# Designing a minibinder against pyridoxal reductase PLR1

The target is PLR1, the chloroplastic pyridoxal reductase of Arabidopsis thaliana. The site consists mostly of loops, mixing aromatic and aliphatic side chains with polar groups, alongside a largely hydrophobic helical patch.

Target sequence: CSNNTSNITTFKPLKLPLFWPWQKVKMGPLSVSPMGFGTWAWGNQLLWGYQTSMDDQLQQAFELALENGINLFDTADSYGTGRLNGQSERLLGKFIKESQGLKGKQNEVVVATKFAAYPWRLTSGQFVNACRASLDRLQIDQLGIGQLHWSTASYAPLQELVLWDGLVQMYEKGLVRAVGVSNYGPQQLVKIHDYLKTRGVPLCSAQVQFSLLSMGKEQLEIKSICDELGIRLISYSPLGLGMLTGKYSSSKLPTGPRSLLFRQILPGLEPLLLALSEIAKKRGKTMPQVAINWCICKGTVPIPGIKSVRHVEDNLGALGWKLTNDEQLQLEYAAKESPKSMIQNIFQTR

Starting binder, 93 residues: MKIRVEIRVESDDPEVLRYIALLIKWLVEEISKKYGVKVEVEIEERDGELRIRVEIEGDNPEALEKALEELLFRIMYLALELGAEVEFRIERE

The predicted pose of the binder on its target:
Amino acid sequence: CSNNTSNITTFKPLKLPLFWPWQKVKMGPLSVSPMGFGTWAWGNQLLWGYQTSMDDQLQQAFELALENGINLFDTADSYGTGRLNGQSERLLGKFIKESQGLKGKQNEVVVATKFAAYPWRLTSGQFVNACRASLDRLQIDQLGIGQLHWSTASYAPLQELVLWDGLVQMYEKGLVRAVGVSNYGPQQLVKIHDYLKTRGVPLCSAQVQFSLLSMGKEQLEIKSICDELGIRLISYSPLGLGMLTGKYSSSKLPTGPRSLLFRQILPGLEPLLLALSEIAKKRGKTMPQVAINWCICKGTVPIPGIKSVRHVEDNLGALGWKLTNDEQLQLEYAAKESPKSMIQNIFQTR
Amino acid sequence: MKIRVEIRVESDDPEVLRYIALLIKWLVEEISKKYGVKVEVEIEERDGELRIRVEIEGDNPEALEKALEELLFRIMYLALELGAEVEFRIERE
């Protein structure tokens, strides 16, 4: 029995595996926080409600993430709708440049961006120029990670080889510290890994939809290949576009285009949502914190989005603790018992 | 049974709009084959906007709902990846 004057430390294992922000993980030549943040909401008006009047709050949210040890921020050259094309990269670059906490240390932030595999990007030089345009919008001289946003193997396999050579050139020219891919399935992931290896370029990361709503056979195979080849998996949409937050129900749908999707899917998620709610209550956490923690437990680096200071505060609560193995199994069982799940991105290959 | 989906996609770049239109035509054909439903699509481009009308028709209600789910998911992510605005409207009759 314990007495009231003693701490509980004398009976605990000395080294519990926890996910503190200073416990960085390897991503090729980089060391990144166990969670990053995505910036896809920065410039997306209908899906995420972005308005330029929010920029000061987004900057405060960015500073909060930095102050709490987050060093990985993911963006893309296609983020930002309409006249806001490229706005996500511009805002991230502005926040990095203006950050007082980073003064003289801007290179300690790992900026990951993605270059769209548009059909008019037909030469490796055009792909390298896309990287230079991203660097200009970000106002930095070098990316942490340059990523091919999706594979063209399904419809333009010759273009894909050109884009792979573009990644090699970005690396050789020092425009990026590392290269990665997004939306690559198991077969294509092995192929690009082997291609880059023969050119002396390590593939440091693969980014796919991975969550309690997206953990099927293909996603698990991708994870296994990443583990075998030394590639770090980055999980996007760890909260299923908000379906795992507990904020919505069949009678309380989000505004905008998500409402129809949530009406179709959310009722079929009840077993998973109940399990998330029960574990969150037991641990004194929120449902988003449990869902993000699960992604970290699986050995991935999740990148939830930044929409507000409150959002970042909540997501940071996913760090510093770990779901037990039994809790992980409970969530996975509930996900399998749920008749609905997320469907993969149109661009994910075999 | 029949489900009608009206989709509006907006982008300042007409090449992005044309690429989205091609991907949606491809997607519609894949959904038709996968779920065994008849899918018809009409796409109109007008000043920075695509107006897309999709009709999904078949005898199996579960197949129709799965086809709708896949259409919504894939178009949502397509718009996200390509930096386009998207709105949906559904009519069930």

All structures and binding effects here, however plausible, are computed predictions rather than measurements. Each mutant is made from and compared with the baseline, the best design so far. Residues belong to the binder unless marked as the target's.

## R to E at position 18, F to I at position 88

R18, in helix 1, has no lasting target contact; F88, in strand 4, rests against target P257 and L260. Is the binder predicted to bind better with these changes?

Result: Yes, slightly better, and this becomes the baseline. I88 keeps only target L260. The ring seems dispensable, though neither change can be credited alone.

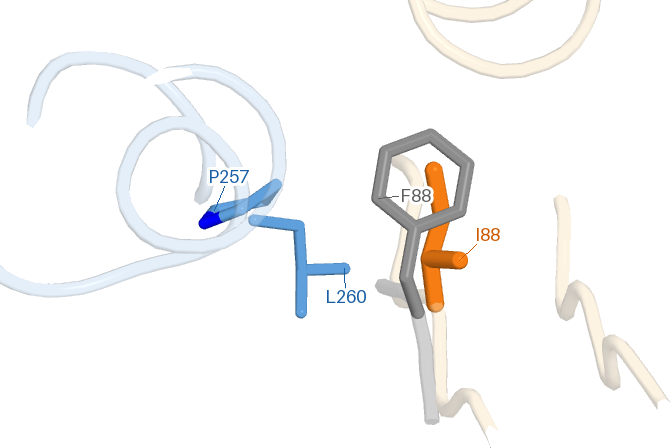
F to I at position 88 near target P257 and L260, with the old side chain gray, the new orange and target residues blue. Dashes in these pictures mark polar contacts in a single prediction; the discussion ignores those that don't recur across predictions.

## E to R at position 18, E to Q at position 81

E18 has no steady target partner. E81, in helix 2, hydrogen-bonds to target S78, H149, N183 and N345. Can these changes be regarded as beneficial for modelled engagement?

Result: No, they are detrimental. Q81 loses the bonds to target H149 and N183, suggesting that this polar cluster prefers a carboxylate to an amide. R18 gains no contact.

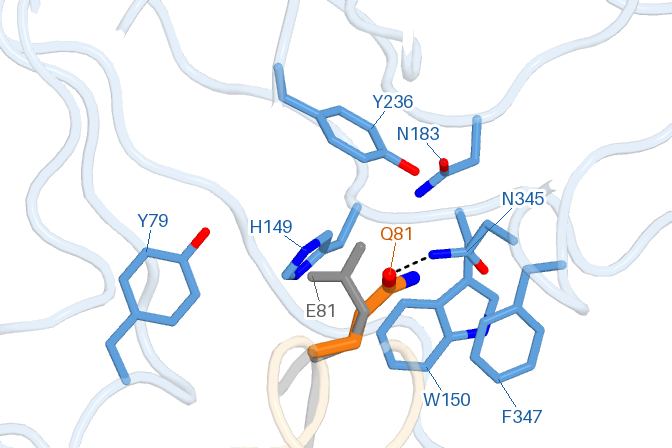
E to Q at position 81, with target H149, N183 and N345.

## E to R at position 18, Y to W at position 77

Y77, in helix 2, hydrogen-bonds to target Q209 and S237 and touches target W40 and Y236. Is predicted binding enhanced in this mutant?

Result: No, it is probably diminished. W77 bonds to the backbone of target I343 but loses both original bonds, which likely depend on tyrosine's hydroxyl.

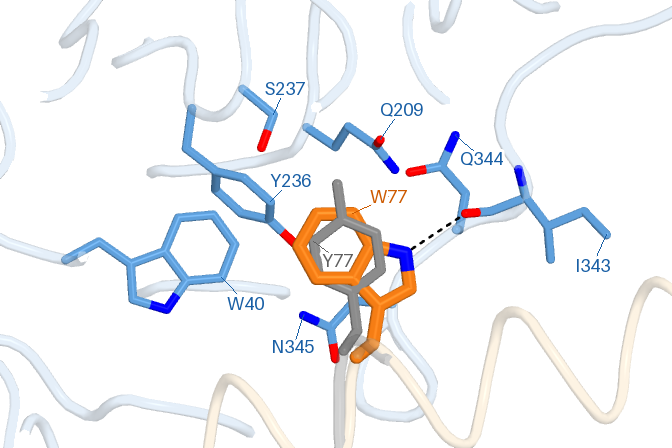
Y to W at position 77, with target W40, Q209, S237 and I343.

## E to R at position 18, L to W at position 80

L80, in helix 2, lies against target W40 and L47. Does the modelled binder bind better with this pair?

Result: No, worse. W80 keeps the same partners, while Y77 loses target Y236. The bulky ring may displace the helix.

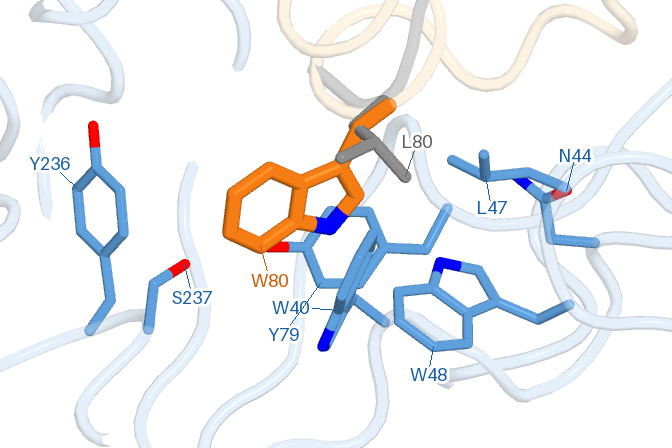
L to W at position 80, with target W40, L47 and Y236.

## E to R at position 18, F to Y at position 73

F73, in helix 2, nestles among target L261, I265, M342 and I343. Can this pair be expected to benefit engagement?

Result: No, it is slightly detrimental. Y73 bonds to target Q209 and the target I343 backbone but loses target I265. The bonds may not repay the cost of burying a hydroxyl.

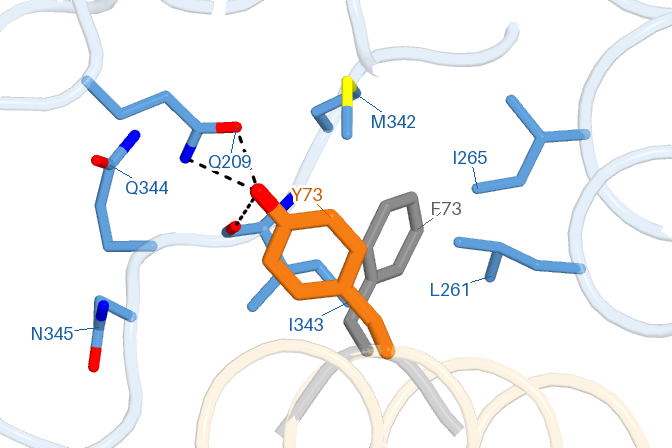
F to Y at position 73, with target Q209, I265 and I343.

## E to R at positions 15 and 18, R to K at position 74

E15, in helix 1, touches target W120. R74, in helix 2, contacts target I346 and bonds to the backbone of target Q344 and N345. Is computed binding enhanced?

Result: Yes, enhanced, and all three changes enter the baseline. R15 still touches target W120, and K74 keeps only target I346. Arginine may suit the tryptophan's electron-rich ring better than glutamate does, but no change is isolated.

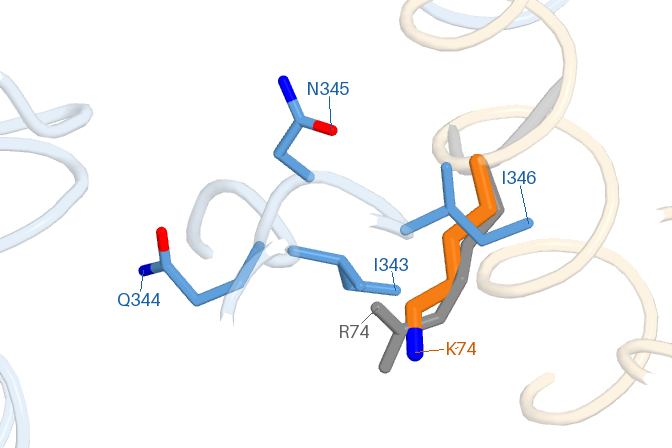
R to K at position 74, with target Q344, N345 and I346.

## R to E at position 15, K to A at position 66, K to R at position 74

R15 meets target W120, K74 meets target I346, and K66 has no steady partner. Is the binder predicted to bind better with these changes?

Result: No, far worse. R74 regains its backbone bonds and no contact disappears, so contacts do not explain the drop.

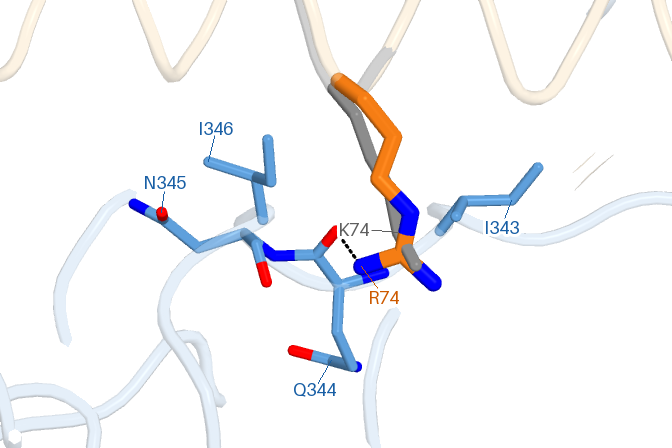
K to R at position 74, with target Q344, N345 and I346.

## R to E at position 15, F to W at position 73, K to R at position 74

F73 occupies its hydrophobic patch, while R15 and K74 touch target W120 and I346. Can these changes be regarded as beneficial for modelled engagement?

Result: No, they are detrimental. W73 adds target L241 and M243, but E65 and E69 lose their bonds to target Q264. Crowding or the accompanying reversions could be responsible.

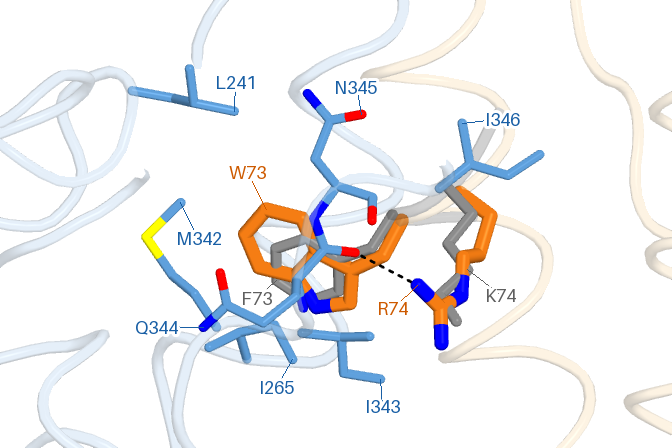
F to W at position 73 and K to R at position 74, with target L241, I265 and I346.

## R to E at position 15, L to I at position 23, K to R at position 74

L23, in helix 1, leans on target F347. Is predicted binding enhanced when it changes along with R15 and K74?

Result: No, it is greatly diminished. I23 retains target F347. Isoleucine's branching may suit the helix less well, but the recurring reversions are also suspects.

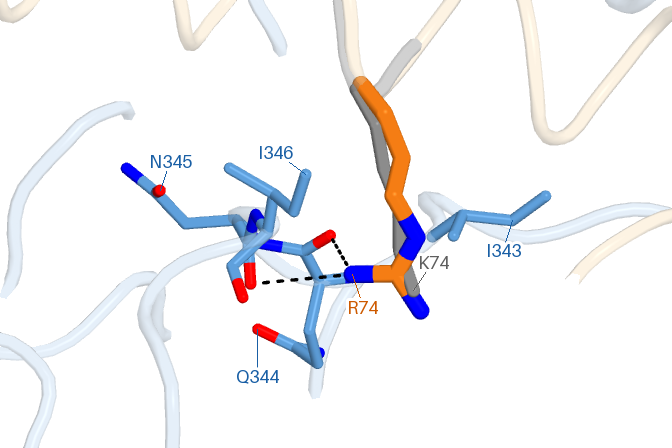
K to R at position 74, beside target I343 through I346.

## E to N at position 65, L to Q at position 82

In helix 2, E65 bonds to target Q264, and L82 sits against target Y118 and W150. Does the modelled binder bind better with this pair?

Result: No, far worse. N65 loses its contact; Q82 keeps target W150 and forms a backbone hydrogen bond with target Y118. Shorter reach at 65 and a polar group among aromatics may both cost.

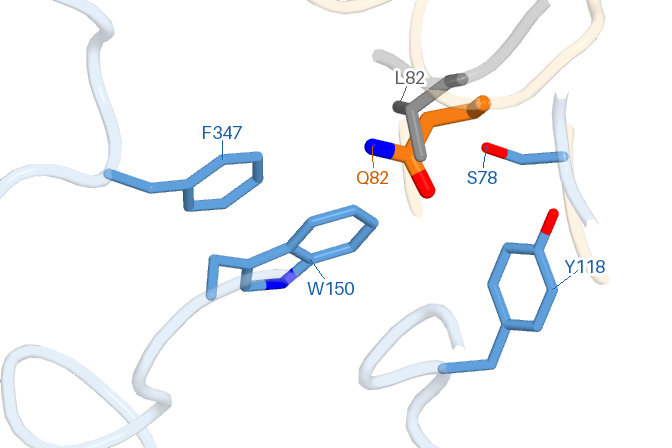
L to Q at position 82, with target Y118 and W150.

## R to E at position 15, K to L at position 66, K to R at position 74

Unlike R15 and K74, K66 makes no lasting target contact. Can changing all three be expected to benefit engagement?

Result: No, it is strongly detrimental. L66 only grazes target K340. As with alanine here, lost positive charge may matter, but the reversions obscure the role of position 66.

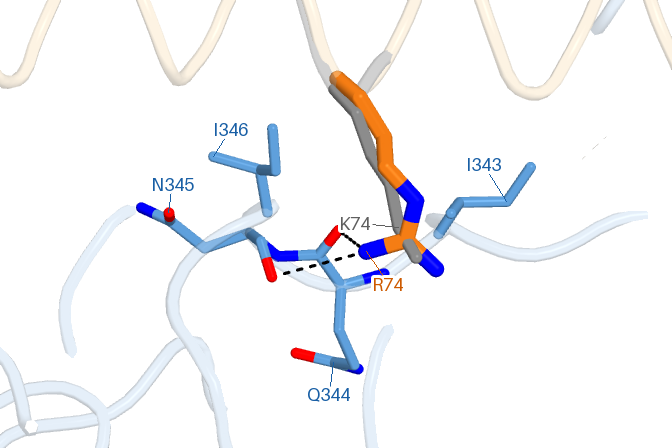
K to R at position 74, near target Q344, N345 and I346.

## Y to F at position 19, E to M at position 70, M to L at position 76

Y19, in helix 1, touches target Y118 and P119 and bonds to target W150 and Y155. In helix 2, E70 meets target I343, and M76 meets target L47, P257 and L261. Is computed binding enhanced?

Result: Yes, slightly, giving a new baseline. F19 lies among target P119, W150, Y155 and F347, M70 just brushes target I343, and L76 keeps target P257 and L261. Aromatic packing may compensate for the lost bonds, though the three effects cannot be separated.

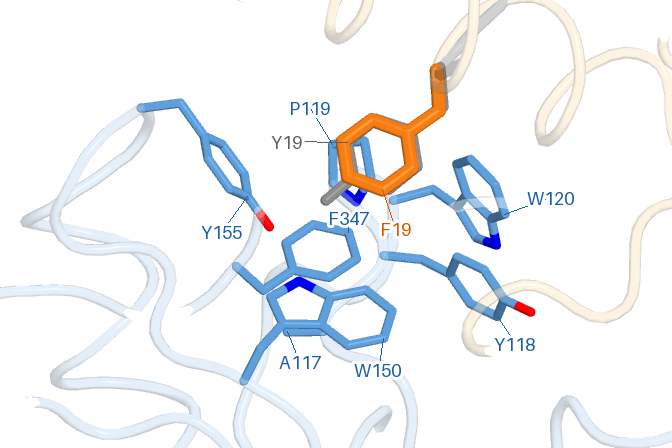
Y to F at position 19, with target P119, W150, Y155 and F347.

## L to I at position 80

L80 now contacts target W40, L47 and W48. Is the binder predicted to bind better with isoleucine?

Result: No, about the same, so L80 stays. I80 keeps only target L47, suggesting that the tryptophan contacts are not essential.

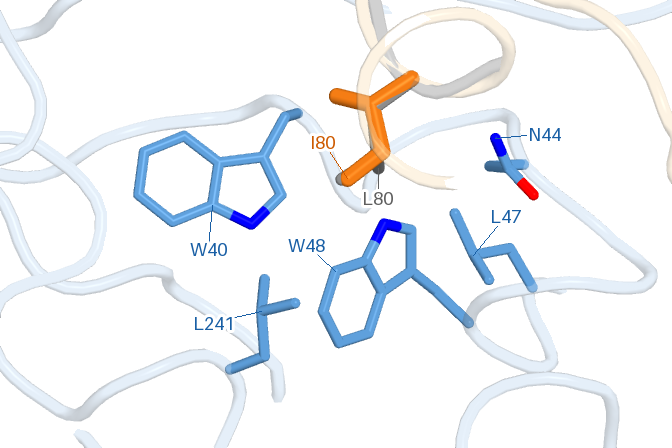
L to I at position 80, with target W40, L47 and W48.

## K to R at position 74

K74 touches target I346 and now bonds to the backbone of target Q344. Can arginine be regarded as beneficial for modelled engagement?

Result: No, it is inconsequential, and K74 stays. R74 makes the same contacts. This points toward position 15 in the earlier mutants that change both, although their backgrounds differ.

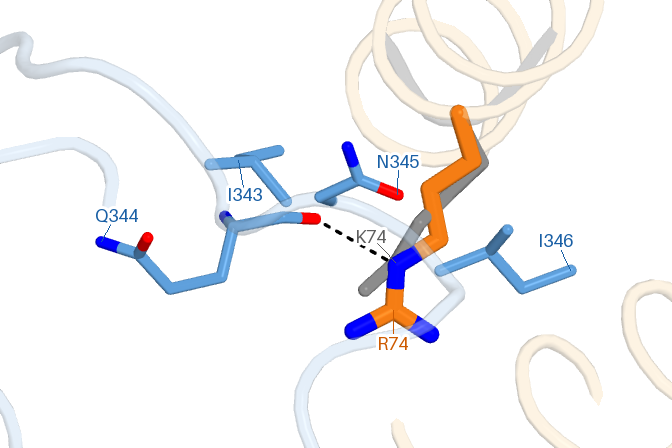
K to R at position 74, with target Q344 and I346.

## L to F at position 76

L76 rests on target P257 and L261. Is predicted binding enhanced by phenylalanine?

Result: No, it is essentially unaltered, and L76 stays. F76 trades target P257 for target L47, L241 and R258. This position appears to tolerate several hydrophobic shapes.

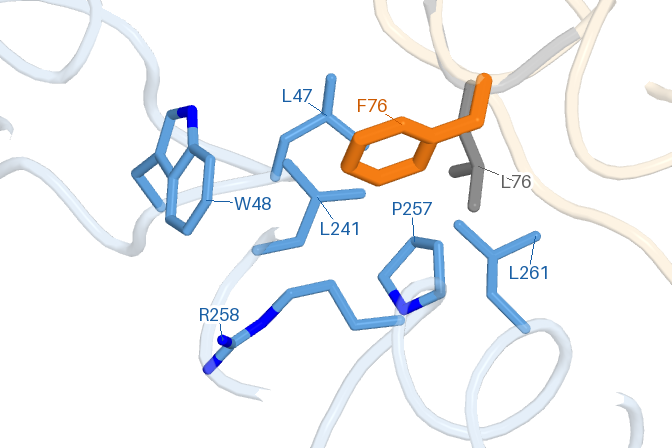
L to F at position 76, with target L47, L241, P257, R258 and L261.

## What this target wants from a binder

The best design combines R15, F19, M70, K74, L76 and I88, with position 18 back to R. It is predicted to bind far better than the start, and its interface is modelled with confidence.

Final sequence: MKIRVEIRVESDDPRVLRFIALLIKWLVEEISKKYGVKVEVEIEERDGELRIRVEIEGDNPEALEKALEMLLFKILYLALELGAEVEIRIERE

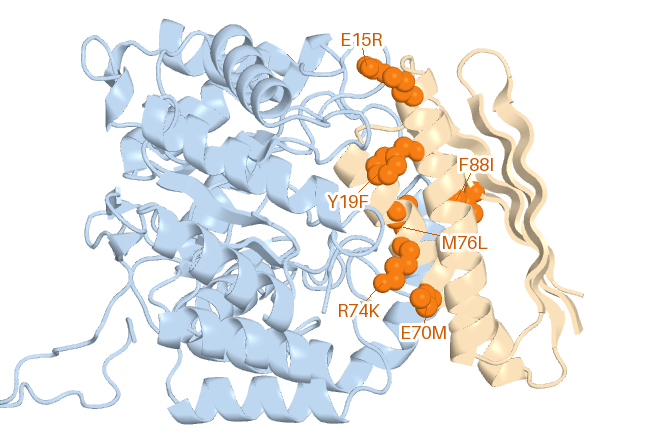
The final complex, with the target pale blue, the binder pale orange and side chains that differ from the start as orange spheres.

The predictions favor an interface carried by helix 2, with two polar anchors: tyrosine at 77 for target Q209 and S237, and glutamate at 81 for target H149, N183 and N345. Around them, they favor phenylalanine at 73, a hydrophobic residue at 76, a medium aliphatic one at 80, and either lysine or arginine at 74. E65 and L82, changed only together, are best retained.

On helix 1, the favored design places arginine at 15 against target W120 and phenylalanine at 19 among target aromatics, though neither is tested alone. On strand 4, E85 supplies hydrogen bonds and I88 covers target L260.

The predictions caution against tryptophan at 73, 77 or 80, glutamine at 81 or 82, and glutamate at 15, each seen only alongside other changes. Extra contacts alone do not ensure better predicted binding.